Scientist: How does a nanobody grip a site that mixes exposed backbone, aromatic rings and charges of both signs?

Colleague: It has to bury nonpolar surface while finding partners for the polar groups it takes out of water. Here the target is a helix-turn-helix protein from Alphaproteobacteria, and the site spans a strand, helices and loops. All structures and binding outcomes here come from computation, not experiment.

Scientist: The target sequence is: MSIRTREFDPARYLDNEDAIAAYVSDATESGNAQELAHALGVVARARGISDLSRRTGFTRQTLYKALSGEGNPELETIAKVADALGFRLTLVAKSGESAA

The starting nanobody, numbered sequentially rather than by an antibody scheme, is: EVQLVESGGGLVQPGGSLRLSCAASGFTFSSYYMSWVRQAPGKGLEWIGRINTGGTAFYNPSLKSLVTISRDNSKNTLYLQMNSLRAEDTATYYCARIEFSEYDAGIYRIIWGQGTTVTVSS

This is the structural model for those sequences.
């Protein structure tokens, strides 16, 4: 039999702030920008794209594309979206490192 | 062609454990997020979790304590370990490959197989 396809919305399983925070935290561990963009998209859907559009000034269509995980969104876009969603985009030194 | 073949299903008693496998072919397995989903009789599709290319998993919070997803990229195989199984875990379990939606932020597009059936019965 042939392979089946369908869309699936993981935001339906982010029903509290701890789950949302954990989802984003997991996405940041790989260092993969597309993964981060997609994870922010999941959070955006869980909290409401319309509110995010209003807060950032981006259209819903722009947000959908930037946060799809398929593109190469600009750092400024990711930073503005993260801030509007209540996250701070920061750099954390890897554990055990003391370069100096 | 993409193929996902699940195995390891069967009859298990409540409280038991079971490990499911998914053999993947027809694509570069190590480059894709993978997922397990399930469908109990008469119910909709329920997400179990997903695993990124490096082996880090995120789980449906209601199932997090009962399941572990892992992958072996050298064998093109995805695994689902289930513990403390209950009657409500009776379902067909499907291996799925994840693609991100180009136009819908935060939406997975999944490609999934025929499944393997797990029956938990006392």
């Amino acid at each position: 039999m042939s392979i089946r396809t369908r869309e699936f919305d993981p935001a339906r399983y982010l029903d509290n702030e701890d789950a949302i925070a954990a989802y984003v935290s997991d996405a940041t561990e790989s260092g993969n920008a597309q993964e981060l963009a997609h994870a922010l998209g999941v959070v955006a859907r869980a909290r409401g794209i319309s509110d995010l559009s209003r807060r950032t000034g981006f259209t819903r269509q722009t947000l959908y594309k930037a946060l799809s995980g398929e593109g190469n969104p600009e750092l400024e876009t990711i930073a503005k979206v993260a801030d509007a969603l209540g996250f701070r985009l920061t750099l954390v030194a890897k554990s055990g490192e003391s370069a100096a | 062609e993409v193929q996902l073949v699940e195995s390891g299903g069967g009859l298990v008693q409540p409280g038991g454990s079971l490990r499911l496998s998914c053999a993947a072919s027809g694509f570069t397995f190590s480059s894709y997020y993978m997922s397990w989903v399930r469908q109990a009789p008469g119910k909709g599709l329920e997400w179990i979790g997903r695993i990124n290319t490096g082996g880090t998993a995120f789980y449906n919070p209601s199932l997090k304590s009962l399941v572990t997803i892992s992958r072996d990229n050298s064998k093109n195989t995805l695994y689902l370990q289930m513990n403390s199984l209950r009657a409500e875990d009776t379902a067909t379990y499907y291996c799925a490959r994840i693609e991100f939606s180009e136009y819908d932020a935060g939406i997975y597009r999944i490609i999934w197989g025929q499944g393997t059936t797990v029956t938990v019965s006392s």

What does Ile107→Asn do in the binder's CDR3?

Colleague: Ile107 lies against the target's Glu7, Asp9 and Arg45, and its backbone hydrogen-bonds to His38. The mutant ranks far lower, so the start remains the baseline. No reliable pose emerges, but a plausible reason is that an amide is costlier to bury than a hydrocarbon, even among charged neighbors.

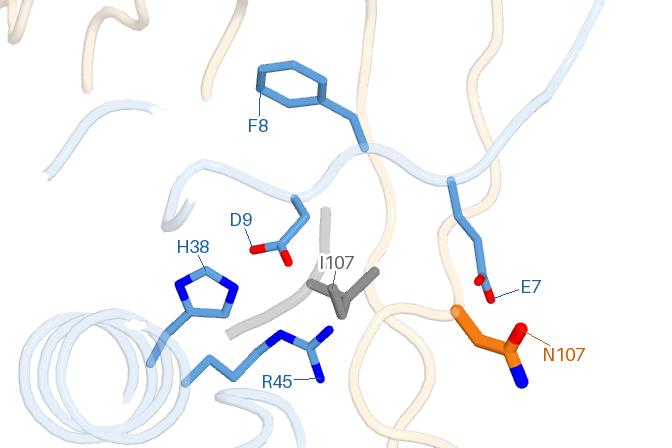
Ile107→Asn overlaid on the baseline pose, with the old side chain gray, the new one orange, and target Glu7, Asp9, His38 and Arg45 blue. The close-ups each come from a single predicted structure, whose polar contacts are dashed; only those that persist from model to model count as bonds in the text.

Scientist: What about Phe100→Tyr in the same loop?

Colleague: Phe100 rests on the target's His38. Tyrosine is predicted to diminish binding and is not kept. Its placement is uncertain, so I can only suggest that the added hydroxyl lacks room or a partner.

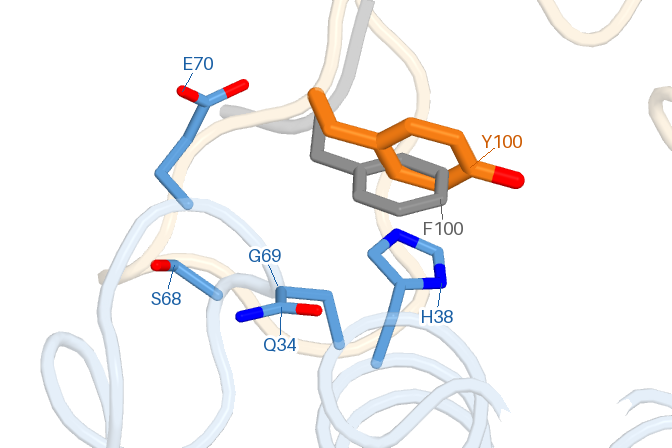
Phe100→Tyr overlaid on the baseline pose, near target Gln34, His38 and Gly69.

Scientist: And Tyr33→Trp in CDR1?

Colleague: Tyr33 touches the target's Glu35 and hydrogen-bonds to it. This mutant ranks higher and becomes the baseline. Trp33 keeps both interactions and also reaches target Ala27, so the indole probably helps by covering more surface while still donating a hydrogen bond. Elsewhere, binder Gly106 gains a backbone hydrogen bond with target Leu67, and binder Ile107 meets target Phe8.

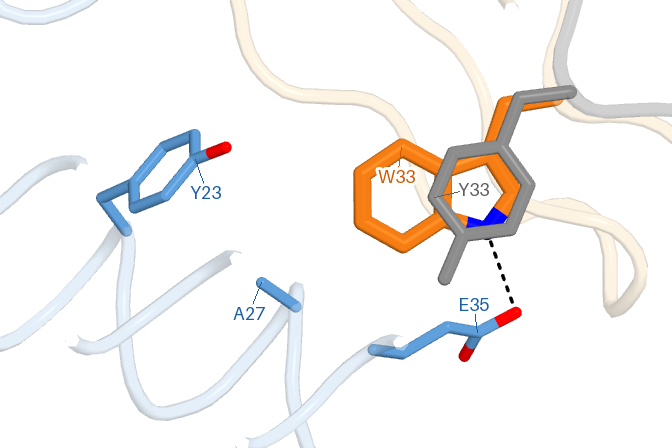
Tyr33→Trp beside target Tyr23, Ala27 and Glu35.

Scientist: With Trp33 in place, how does Arg50→Leu fare in CDR2?

Colleague: Arg50 forms a salt bridge with the target's Asp26. The mutation is predicted to destabilize the complex greatly, so arginine stays. The pose shifts: binder Leu50 and Trp33 now touch target His38, and Trp33 leaves Ala27 and Glu35, the latter being picked up by binder Thr56. The salt bridge may be what holds the nanobody in register.

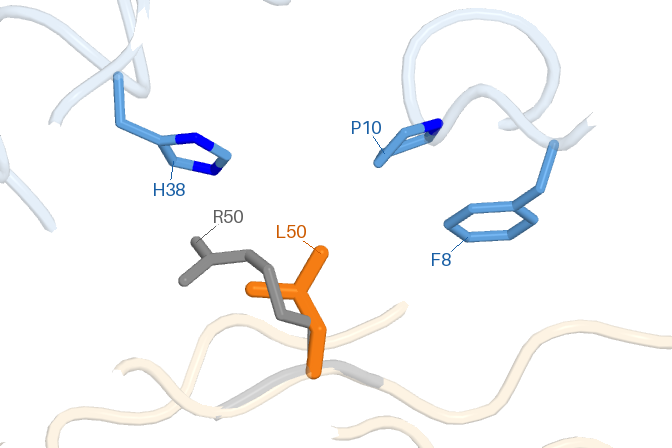
Arg50→Leu, with the old binder overlaid on the new pose, near target Phe8, Pro10 and His38.

Scientist: What happens with Tyr103→Asp in CDR3?

Colleague: Tyr103 only grazes the target's Tyr64. The mutant ranks far lower and is dropped. Aspartate grazes the same residue, while binder Ile107 loses contact with target Phe8. These small changes do not explain so large an effect.

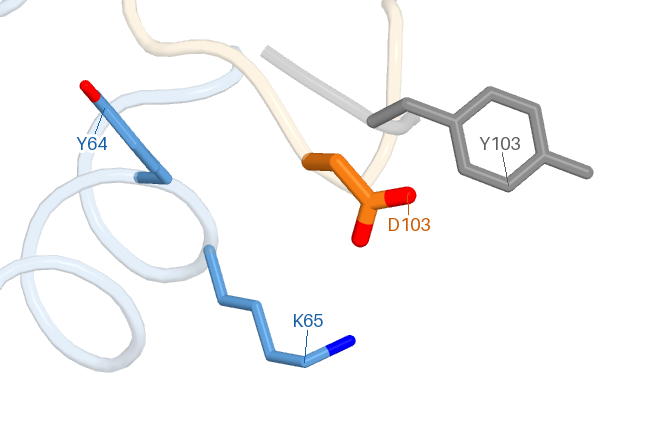
Tyr103→Asp near target Tyr64 and Lys65.

Scientist: And next door, Glu102→Asp?

Colleague: Glu102 sits against Glu70 in a target loop. Aspartate is predicted to diminish binding sharply, leaving the baseline unchanged. There is no dependable pose to inspect. Holding the negative charge closer to the backbone might disturb CDR3 where it meets an acidic partner.

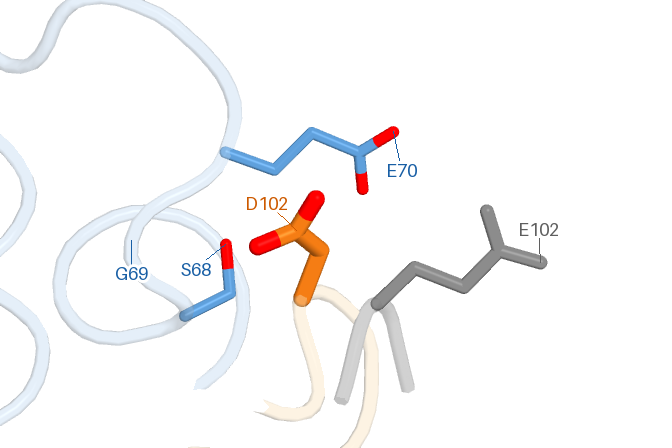
Glu102→Asp beside target Ser68, Gly69 and Glu70.

Scientist: What does Phe58→Lys do in CDR2?

Colleague: Phe58 covers the target's Leu14, Ala22 and Tyr23. Lysine ranks far lower and is not carried forward. The bound arrangement is unresolved, but a flexible, charged side chain is presumably a poor match for this largely nonpolar patch.

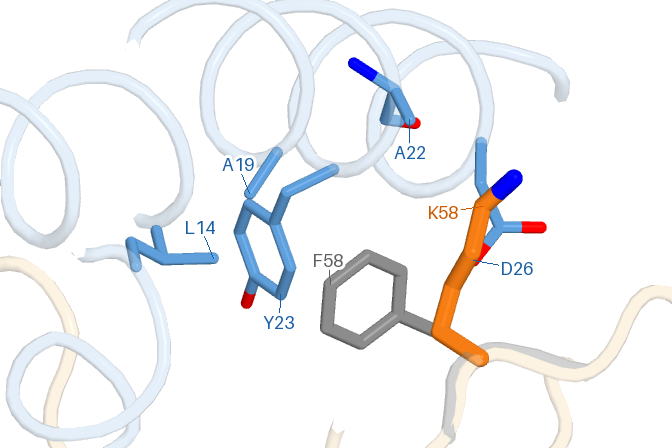
Phe58→Lys overlaid on the baseline pose, near target Leu14, Ala22 and Tyr23.

Scientist: Back in CDR3, what about Tyr108→Ser?

Colleague: Tyr108 pairs its backbone with the target's Phe8, nestles against Phe8, Pro10 and His38, and hydrogen-bonds to Tyr23. Serine is predicted to destabilize the complex severely, so tyrosine remains. Ser108 keeps the Phe8 interactions and hydrogen-bonds to His38, but loses the Tyr23 bond and the packing on Pro10 and His38. Binder Ile107 also loses contacts. Gains elsewhere apparently cannot replace a ring that fills this space and carries a hydroxyl out to target Tyr23.

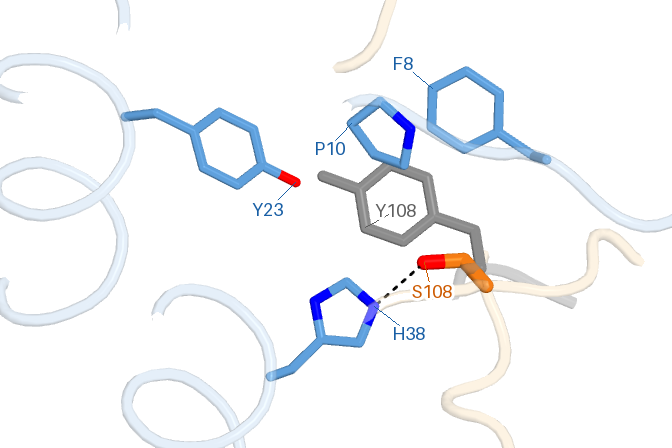
Tyr108→Ser among target Phe8, Pro10, Tyr23 and His38.

Scientist: How does Phe100→Pro compare with the baseline?

Colleague: In this baseline, Phe100 contacts the target's Gln34, Glu35, His38, Gly69 and Glu70. The mutant ranks far lower and is set aside. Its pose cannot be trusted, but proline removes a ring that spans a target helix and loop, and it may also bend CDR3 unfavorably.

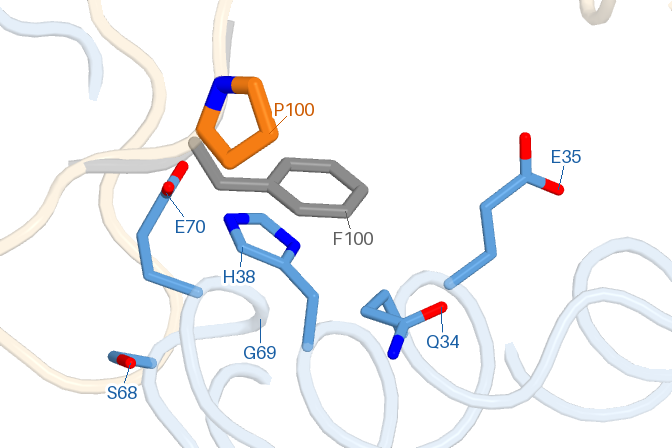
Phe100→Pro near target Gln34, Glu35, His38, Gly69 and Glu70.

Scientist: What about Ile110→Leu, further along CDR3?

Colleague: Ile110 touches Arg6 on the target's strand and pairs with it backbone to backbone. Leucine is predicted to boost binding, and it joins Trp33 in the baseline. The backbone bond persists, while the side chain now lies on target Phe8. Moving the branch point outward probably lets it reach that ring. Binder Ala105 gains a backbone hydrogen bond to target Arg45 and binder Trp112 meets target Arg6, though binder Phe100 leaves target Glu70.

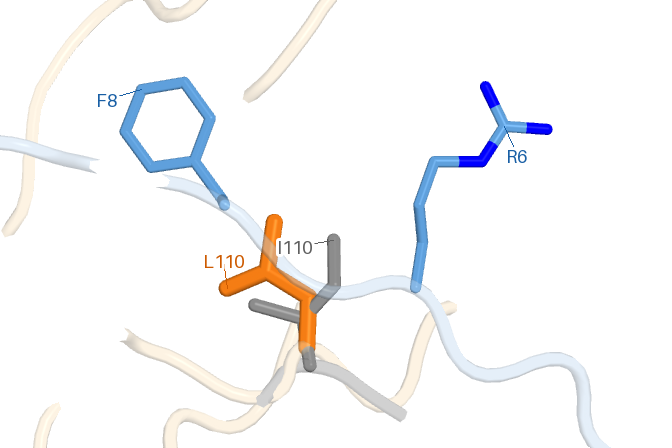
Ile110→Leu beside target Arg6 and Phe8.

Scientist: And Phe58→Leu on that background?

Colleague: Here Phe58 spans the target's Leu14, Ala19, Ala22 and Tyr23. Leucine ranks far lower, so phenylalanine stays. Leu58 reaches only Ala22 and Tyr23, and CDR3 loses its backbone hydrogen bonds to target Arg45 and Leu67. Taken with the lysine mutant, this suggests that the patch needs a broad aromatic face as well as nonpolar character.

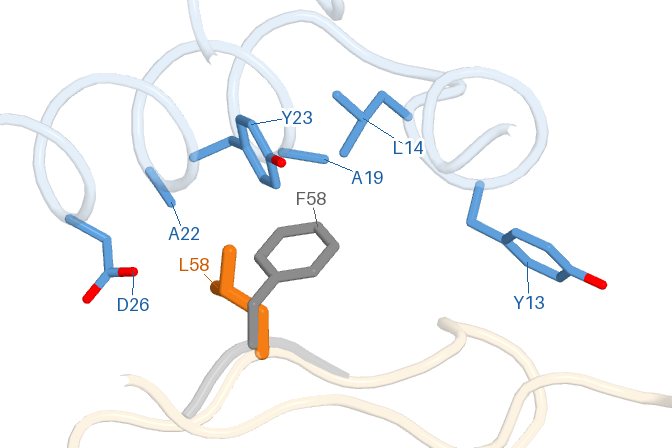
Phe58→Leu near target Leu14, Ala19, Ala22 and Tyr23.

Scientist: What does Ala105→Phe do in CDR3?

Colleague: Ala105 tucks against the target's Tyr64 and Leu67, with its backbone bonded to Arg45. The mutation is predicted to diminish binding greatly and is not kept. The ring adds contacts with target Gly41, Arg45 and Ile49, but the Arg45 hydrogen bond disappears. So do the bonds from binder Gly106 to target Leu67 and from binder Asn52 to target Glu29. The extra bulk probably pushes the loop's backbone away from its partners.

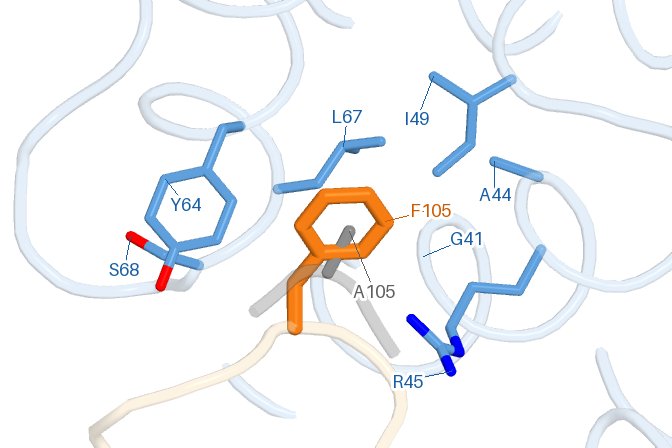
Ala105→Phe among target Gly41, Arg45, Ile49, Tyr64 and Leu67.

Scientist: How about Tyr108→Trp?

Colleague: Tyr108 still sits among the target's Phe8, Pro10 and His38, hydrogen-bonded to Tyr23. Tryptophan ranks far lower, and the baseline holds. It preserves the packing and backbone pairing but bonds to His38 instead of Tyr23, and binder Gly106 loses its bond with target Leu67. Serine makes the same exchange of partners, which suggests that the link to Tyr23 matters.

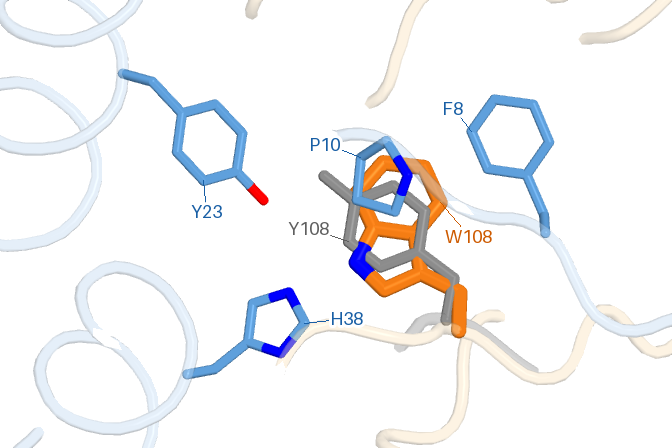
Tyr108→Trp among target Phe8, Pro10, Tyr23 and His38.

Scientist: And Ala105→Val?

Colleague: Alanine again starts with target Tyr64 and Leu67 beside it and a backbone bond to Arg45. Valine is predicted to destabilize the complex greatly, so alanine stays. Val105 adds contacts with target Gly41 and Ile49, yet the binder's hydrogen bonds to Arg45, Leu67 and Glu29 vanish, as with phenylalanine. Even a modest increase in size seems too much here.

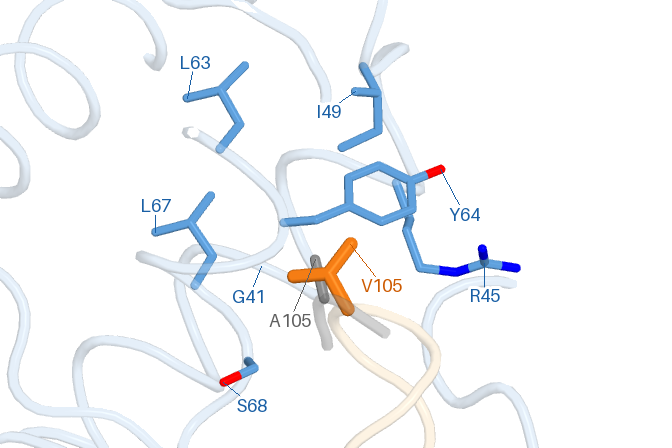
Ala105→Val among target Gly41, Arg45, Ile49, Tyr64 and Leu67.

Scientist: What happens with Glu102→Pro?

Colleague: Glu102 leans on the target's Glu70. Proline is predicted to stabilize the complex and enters the baseline. It keeps that contact, and binder Ser101 gains a backbone hydrogen bond with target Gly69. Unlike aspartate, proline removes a negative charge beside Glu70, and it may also hold the loop in a suitable shape. Either effect could contribute.

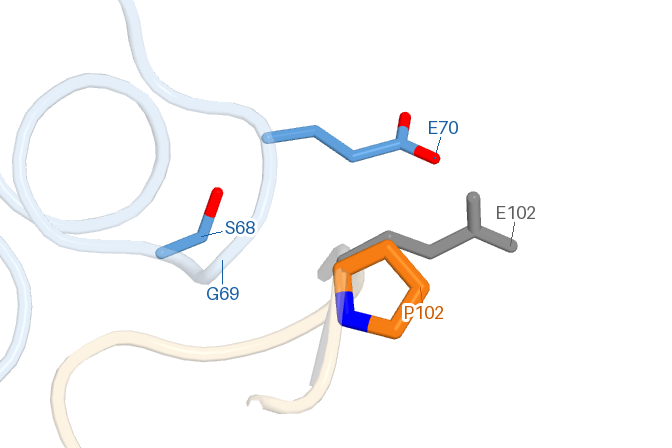
Glu102→Pro beside target Ser68, Gly69 and Glu70.

Scientist: With Pro102 in place, what does Phe100→Trp do?

Colleague: Phe100 now rests on the target's Glu35 and His38. The mutant ranks far lower and is discarded. Trp100 additionally reaches target Gln34 and Gly69, but binder Ser101, Ala105 and Gly106 all lose their backbone hydrogen bonds to the target. The larger ring probably displaces the rest of CDR3.

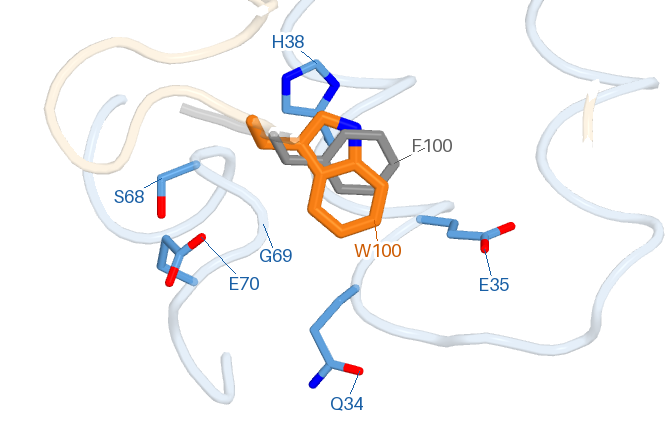
Phe100→Trp near target Gln34, Glu35, His38 and Gly69.

Scientist: Which design is best overall?

Colleague: The one carrying Tyr33→Trp, Ile110→Leu and Glu102→Pro. It ranks far higher than the start, and its interface is predicted with confidence.

Its sequence is: EVQLVESGGGLVQPGGSLRLSCAASGFTFSSYWMSWVRQAPGKGLEWIGRINTGGTAFYNPSLKSLVTISRDNSKNTLYLQMNSLRAEDTATYYCARIEFSPYDAGIYRLIWGQGTTVTVSS

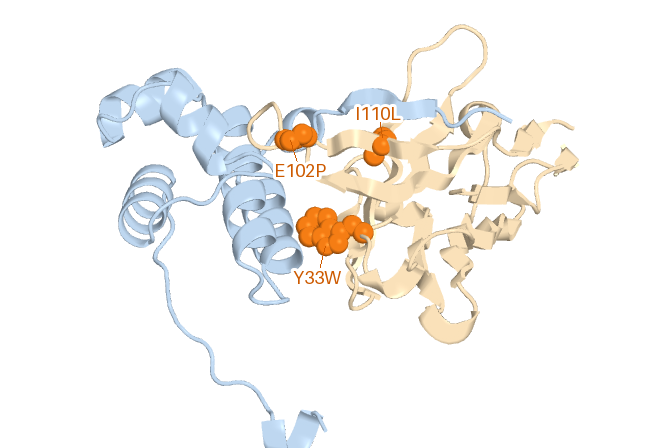
The final complex, with the target pale blue, the binder pale orange, and side chains that differ from the start as orange spheres.

Scientist: So what does this target want from a binder?

Colleague: The predictions favor backbone pairing supported by closely fitted side chains. Binder Tyr108, Leu110 and Trp112 pair with Phe8, Arg6 and Arg4 on the target's strand, while binder Ser101 and Gly106 pair with target Gly69 and Leu67. The framework's Trp47 covers target Phe8, Pro10 and Tyr13.

Among the binder side chains compared, they favor tryptophan at 33, phenylalanine at 58 and 100, and tyrosine at 108, each ring apparently suited to its own niche. They also favor arginine at 50 for the salt bridge, proline at 102, a small alanine at 105, and aliphatic isoleucine and leucine at 107 and 110. Tyrosine is preferred to aspartate at 103, for unclear reasons.

They argue against polar replacements at 58 and 107, an acid at 102, and added bulk at 100, 105 or 108. Extra side-chain contact appears to be a poor trade when it costs CDR3 its backbone hydrogen bonds.